Designing a minibinder against flavodoxin

Target, a flavodoxin from the Terrabacteria group: MNAIIVHSLSKHKRSLTIAKAFEGDVFEIKPAKTPPKWYPFQLLLYGFLTVSNKEVAYQPLDIDFKKYDHIILISPVWAGRVNAFMRTFLKEHVFHDKNVTIIGSCDGGYKHYFESFKGLIDGCNTIVDKQIYVKGVKQ

Starting binder, 81 residues: QNEILKDFLEYISGIIEEAKKDIKNVKDPEEKKKYEAQLELMEMLYEALKKLFEDPEKGKEEEKEFEDILSKFESKFVKNA

Modelled complex:
């Protein structure tokens, strides 16, 4: 059984679209606070939080990891790395002995996206797949 | 560390270009004034960070300027950051 854990930007929702292509239960990481209304400023804020290694508040998720043997992580690539929302979620929700798929959505390069998950996923899990979508197209 | 700064500079630069195009389509004068102020702050952050990237040896005053700008941004727009 798959748990699909997804974070998506408010304007394009590309990560949510990718999530719908997989079978399983979908859990969306949503900001706890209303993002800035103007999208360029929203991107600046979230990019800063990402590169400054800040934690972010998101709406509570109730996930019983015992139900799932495969965790699928889907989110945008920000500044070439894991975004602040997915990072904060993984620090707070530790799971063990799972197969893990990591999926990134970007418009250009993804630089160190997969490497940036190091230390966020406990070593008793197995990363079984890595996927990149560029402008909505699987690579 | 310099690679992180380089990546963030490119990221901000792209956002500023998009913001300049988008602001032309804002019809509400009060919203436009807000977004113009936000764009100005984005440009100040970019220039301050660019100075740090170009000359890290001379960057102590630029680091303080950058931190001061970030502090205002966080307190004004990011509450509880």
């Amino acid at each position: 059984m798959n748990a699909i854990i997804v974070h998506s930007l408010s304007k394009h929702k590309r990560s949510l679209t990718i999530a719908k292509a997989f079978e399983g239960d979908v859990f969306e990481i949503k900001p706890a606070k209303t993002p800035p209304k103007w999208y360029p400023f929203q991107l600046l804020l979230y990019g800063f939080l990402t590169v400054s290694n800040k934690e972010v508040a998101y709406q509570p998720l109730d996930i019983d990891f015992k139900k799932y043997d495969h965790i699928i992580l889907i989110s945008p690539v920000w500044a070439g790395r894991v975004n602040a929302f997915m990072r904060t979620f993984l620090k707070e929700h530790v799971f063990h002995d799972k197969n893990v798929t990591i999926i990134g959505s970007c418009d250009g390069g993804y630089k160190h996206y997969f490497e940036s998950f190091k230390g966020l996923i406990d070593g008793c899990n197995t990363i079984v797949d890595k996927q990149i979508y560029v402008k909505g197209v699987k690579q | 560390q310099n690679e992180i700064l380089k990546d963030f500079l490119e990221y901000i630069s792209g956002i500023i270009e998009e913001a300049k195009k988008d602001i032309k389509n804002v019809k509400d004068p009060e919203e436009k004034k807000k977004y113009e102020a936000q764009l100005e702050l984005m440009e100040m952050l970019y220039e301050a960070l660019k100075k740090l990237f170009e000359d890290p040896e001379k960057g102590k005053e630029e680091e303080k300027e950058f931190e001061d700008i970030l502090s205002k941004f966080e307190s004004k727009f990011v509450k509880n950051a």

The binder's three helices cover a largely hydrophobic target stretch from W38 to V51, flanked by the target's positively charged K37, R81 and K111. All structures and outcomes here are computed, not measured. Each variant is made from, and compared with, the incumbent, the best design so far.

Does the E3D, F8Y, A19L variant bind less well than the starting binder?

Prediction: Yes, far less well. Binder F8 originally rests on target G47, F48 and V51, binder A19 on target W38 and P40, and binder E3 grazes target H112. The variant cannot be placed reliably. A buried hydroxyl or crowding by leucine might be responsible, but neither is tested alone.

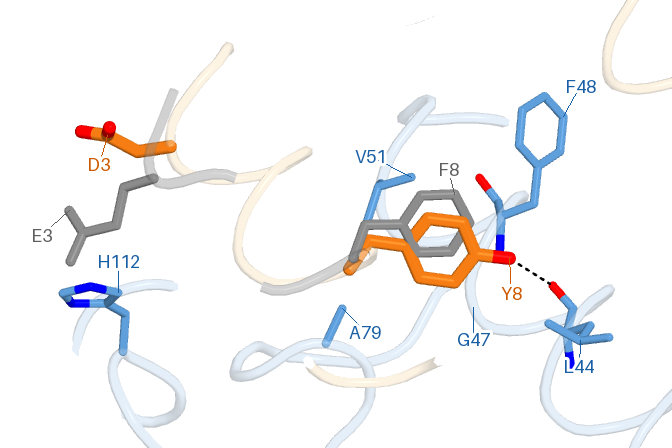
F8Y and E3D near target G47, F48, V51 and H112, with old side chains gray, new ones orange and target residues blue. Throughout, dashed lines are the polar contacts of just the one model drawn; the text goes by what most predictions agree on, which may be fewer bonds.

Gain, loss or no change from I15A?

Prediction: Loss. Binder I15 sits against target P40 and L43, which alanine hardly reaches. Shortening the side chain probably leaves this hydrophobic patch poorly covered.

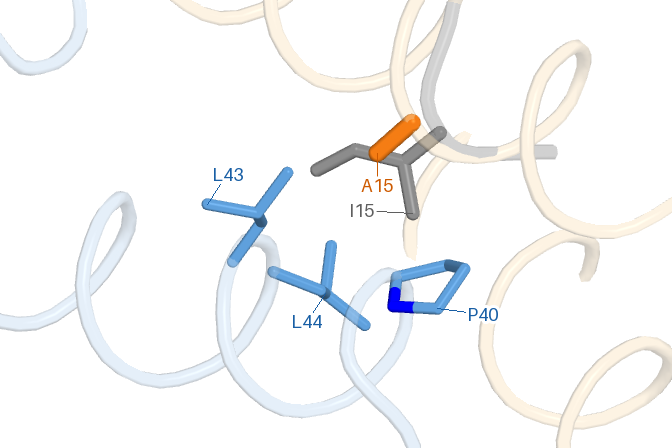
I15A beside target P40, L43 and L44.

With D7A and Q38K, would the complex be more or less stable?

Prediction: Much less stable. Binder D7 forms salt bridges with target R81 and K111, and binder Q38 lies against target W38 and F41. No dependable pose emerges for the variant. Removing an acid and adding a base plausibly suits this positively charged site badly.

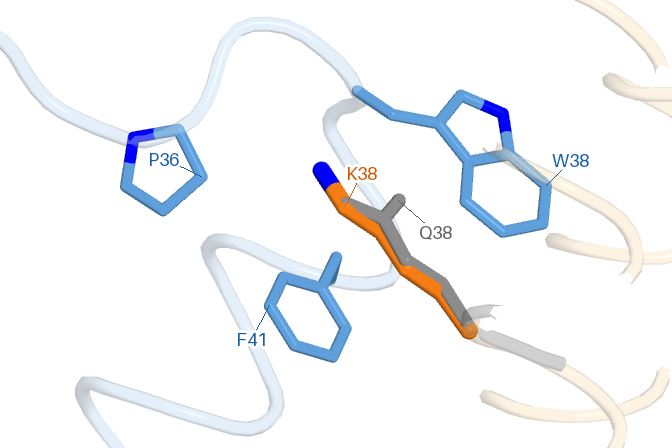
Q38K near target W38 and F41, with the variant overlaid on the earlier pose.

Does the I4E variant bind better or worse than the incumbent?

Prediction: Worse. Binder I4 contacts target V51 and R81, whereas glutamate only brushes that arginine. Hydrophobic packing appears to be lost with no salt bridge in return.

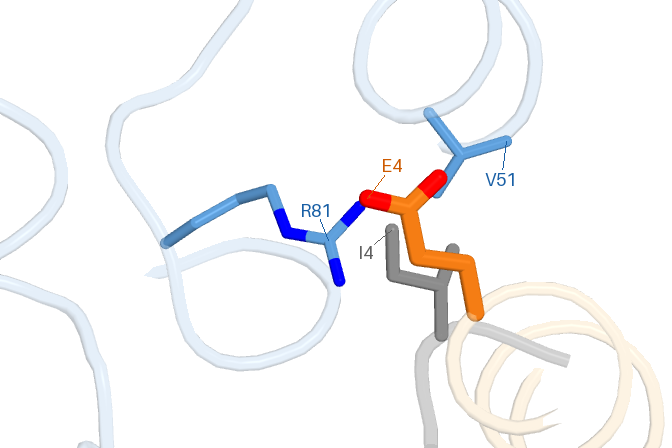
I4E beside target V51 and R81.

How do E10I, Y11E and F73I alter the interaction?

Prediction: It is diminished. Binder position 10 loses its salt bridge to target K111. Binder Y11 covers target L43 and G47 and hydrogen-bonds to the former's backbone, while glutamate merely skims target W78 and A79. Binder position 73 keeps target F41 but trades L44 for L45. The two losses on helix 1 are likely, though unseparated, causes.

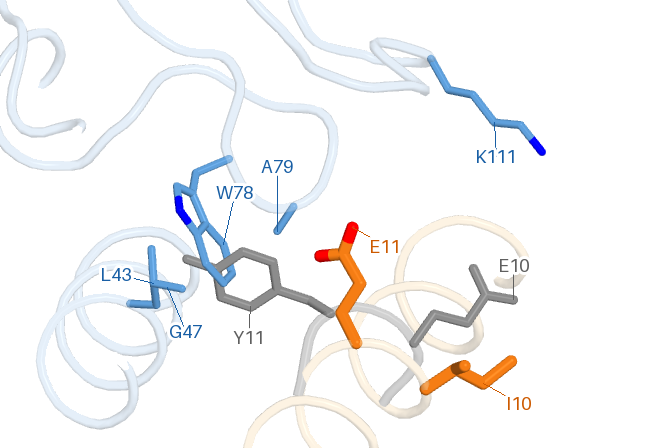
Y11E and E10I near target L43, G47, W78 and K111.

True or false: the I15S, E31R variant and the incumbent bind about equally?

Prediction: False; the variant binds far worse and has no reliable pose. Serine replaces a hydrophobic contact with target P40 and L43, and arginine reverses the charge that pairs with target K37. Either could hurt.

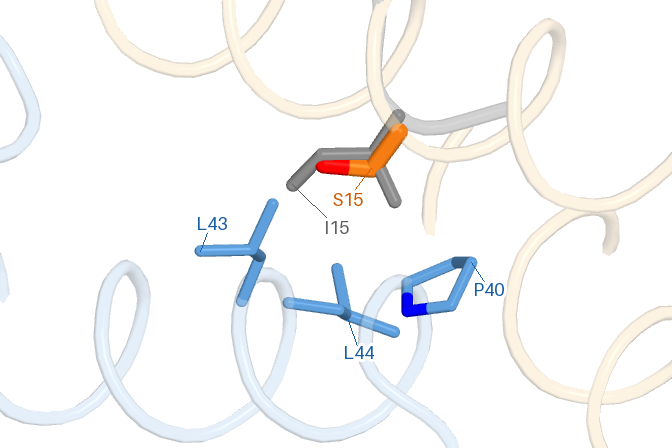
I15S beside target P40, L43 and L44.

Does the Q38R variant bind less well than the incumbent?

Prediction: Yes, less well. Binder Q38 touches target W38 and F41, but arginine keeps only the tryptophan. A longer, positive side chain seems to fit these rings poorly, consistent with the variant carrying Q38K.

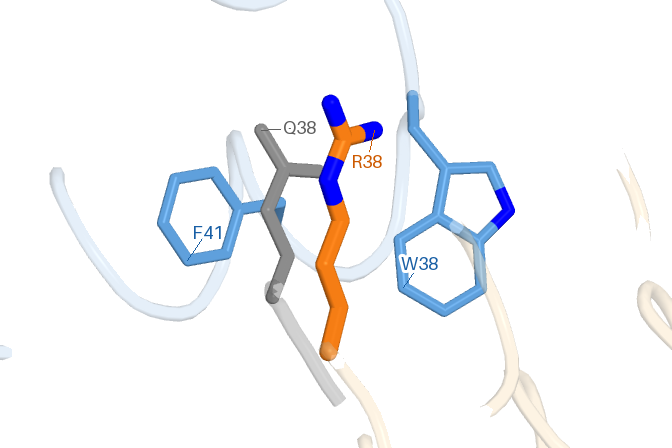
Q38R beside target W38 and F41.

Gain, loss or no change from E18L?

Prediction: Gain. Binder E18 makes no lasting contact, whereas leucine settles against target Y39 and P40, probably extending the buried hydrophobic surface. E18L is carried forward.

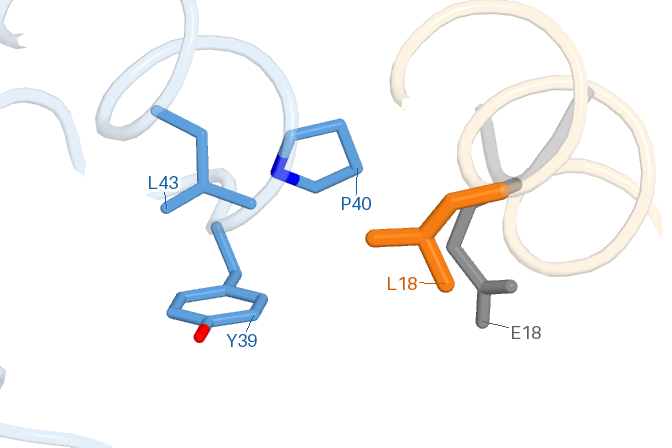
E18L beside target Y39, P40 and L43.

With E3D alone, would the complex be more or less stable?

Prediction: About equally stable. Neither acid holds a steady contact with the target, so length seems unimportant here. The incumbent stays.

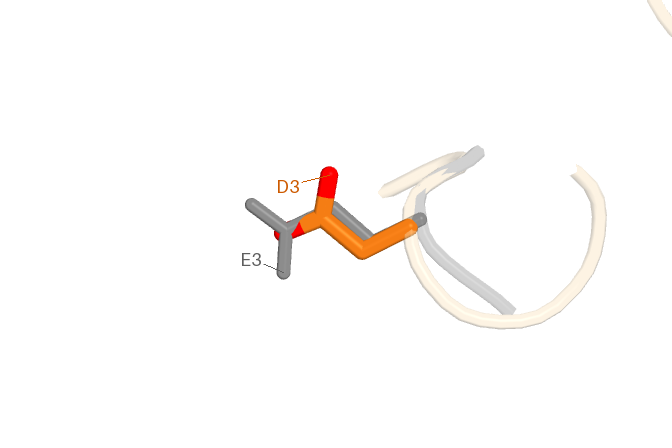
E3D, with no target residue near enough to draw.

Does the I15L, Y35L variant bind better or worse than the incumbent?

Prediction: Worse. Binder L15 keeps target L43 and L44 but loses P40, while binder L35 still meets target W38. Both the altered branching and the missing aromatic ring could loosen the fit.

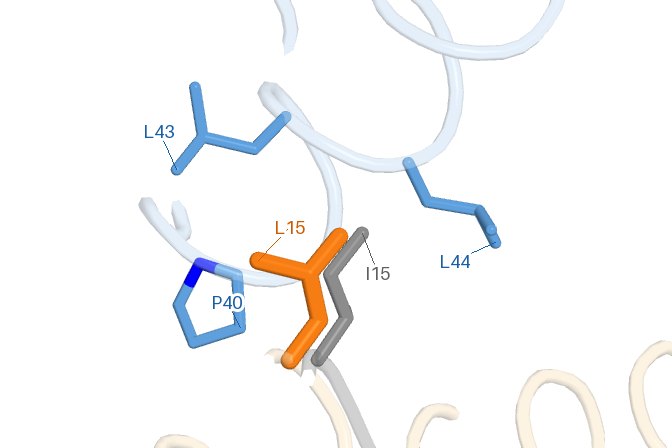
I15L beside target P40, L43 and L44.

How do L18N, E74Q and K79R alter the interaction?

Prediction: It is greatly diminished. Binder N18 lets go of target Y39 and P40, and binder Q74 lacks the salt bridge to target K54. Binder position 79 exchanges a hydrogen bond with target K33 for contacts along target E55 to Y58 and a salt bridge to E92. These additions apparently cannot offset the losses.

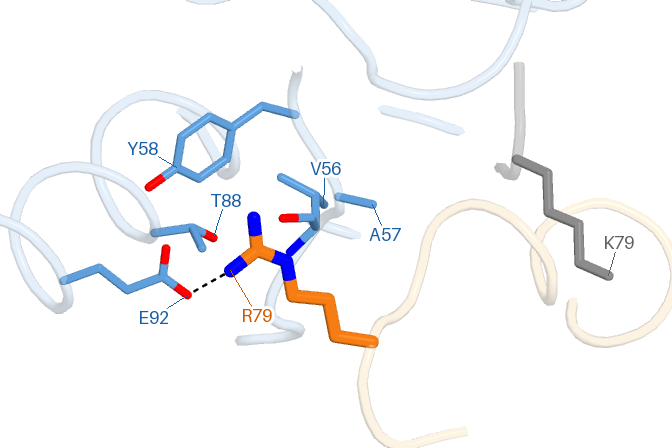
K79R near target V56, A57, Y58 and E92, with the old binder overlaid on the new pose.

True or false: the Y35Q, F77Y variant and the incumbent bind about equally?

Prediction: True. Binder Q35 stays against target W38 and adds a hydrogen bond to it. Binder position 77 leaves target F41 for K33 and L45, hydrogen-bonding to the target backbone at T34 and A57. The exchanges seem to balance, and neither mutation is kept.

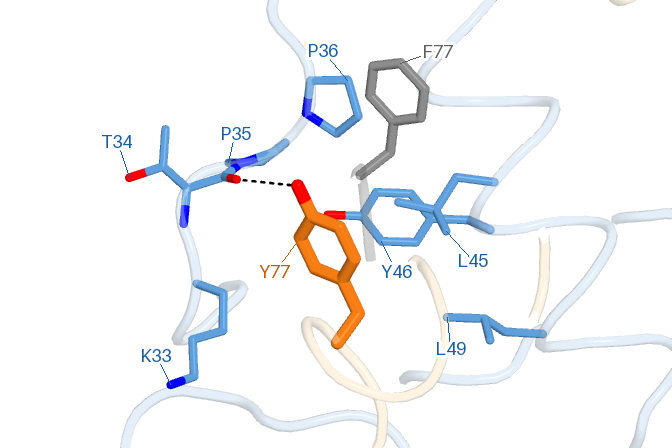
F77Y near target K33, T34 and L45, with the old binder overlaid on the new pose.

Does the I4E, M42Y, V78Y variant bind less well than the incumbent?

Prediction: Yes, far less well. Binder position 42 moves from target W38, P40 and F41 to F41, L44, L45 and F48. Binder E4 now pairs with target R81, and binder Y78 adds target K54. But the pose shifts, breaking the links from binder D7, E10 and Y11 to target R81, K111 and the L43 backbone, respectively. The added bulk may push helix 1 out of register.

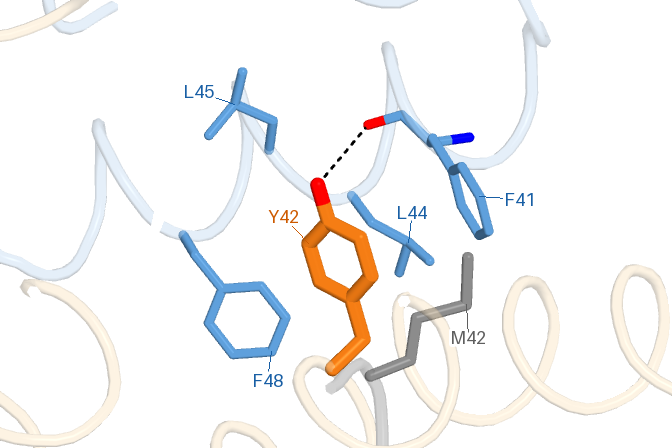
M42Y near target F41, L44, L45 and F48, with the old binder overlaid on the new pose.

Gain, loss or no change from Y11W, I15A and I23L?

Prediction: Gain. Binder W11 retains tyrosine's hydrogen bond and its contacts with target L43, G47, W78 and A79. Binder A15 keeps only target L43, and binder L23 still meets target W38. Since I15A alone was unfavorable earlier, the larger ring or the binder's L18 may compensate, though the contacts do not settle this. All three mutations are carried forward.

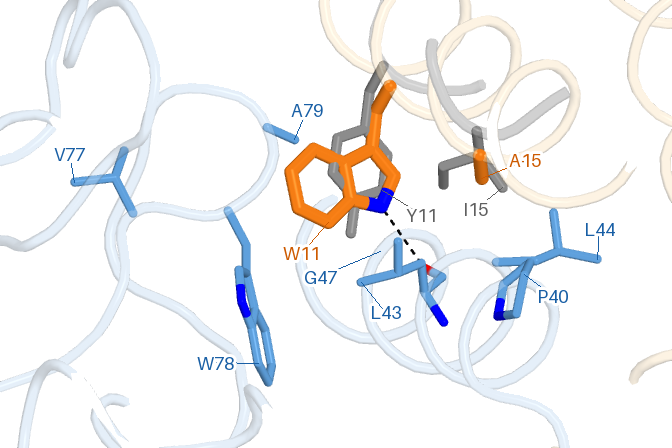
Y11W and I15A near target P40, L43, G47 and W78.

With E3D and N80L, would the complex be more or less stable?

Prediction: More stable. Binder position 3 still grazes target R81, and now H112, while binder position 80 swaps a faint contact with target K33 for one with F41. Elsewhere, binder F66, L70 and F77 gain target V51, S52 and L44, respectively, as binder F73 loses contacts. E3D was neutral in an earlier incumbent, hinting that N80L helps reseat helix 3, but the direct contacts explain little. Both are carried forward.

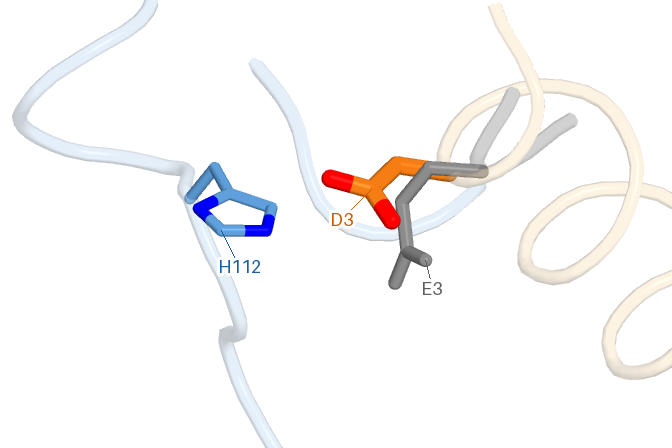
E3D beside target H112.

Does the L39A variant bind better or worse than the incumbent?

Prediction: Neither; it is about the same. Alanine touches target W38 as leucine does, so the longer side chain seems dispensable. The incumbent stays.

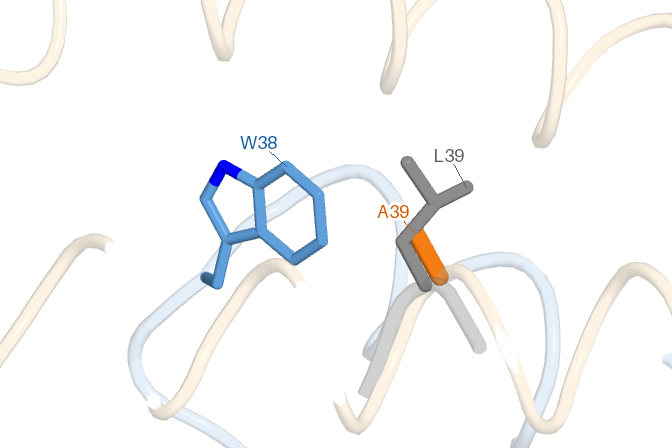
L39A beside target W38.

The best design carries E3D, Y11W, I15A, E18L, I23L and N80L. Its interface is modelled with confidence, and it is predicted to bind far better than the starting binder.

Final binder: QNDILKDFLEWISGAIELAKKDLKNVKDPEEKKKYEAQLELMEMLYEALKKLFEDPEKGKEEEKEFEDILSKFESKFVKLA

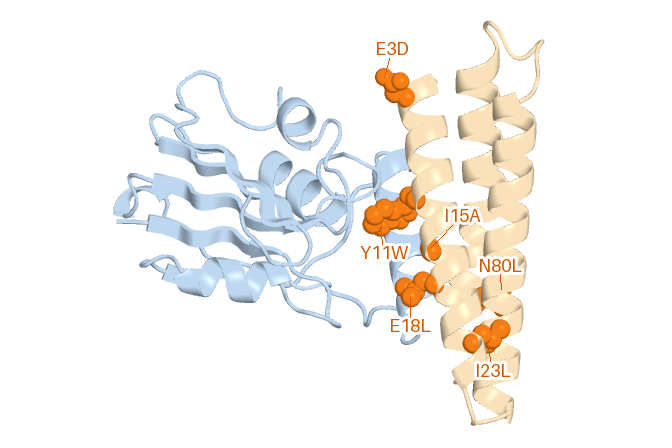
The final complex, with the target pale blue, the binder pale orange and side chains that differ from the start as orange spheres.

The predictions favor a binder that covers the target's hydrophobic stretch and meets the surrounding positive charges with acids. On the binder, that means nonpolar I4, F8 and I12, leucine at 18 against target Y39 and P40, and an aromatic hydrogen-bond donor at 11 facing the target's L43 backbone. Binder A19, L23, Q38 and M42 fit around target W38 to F41, while binder D7, E10, E31 and E74 supply the salt bridges. Binder positions 3 and 39 tolerate shorter side chains, but alanine at 15 is favored only alongside other mutations.

The predictions disfavor polar replacements at binder positions 4 and 18 and positive charge at 38. Less certainly, because the mutations come in combinations, they also disfavor removing the salt-bridging acids or adding bulk at 8, 19 and 42.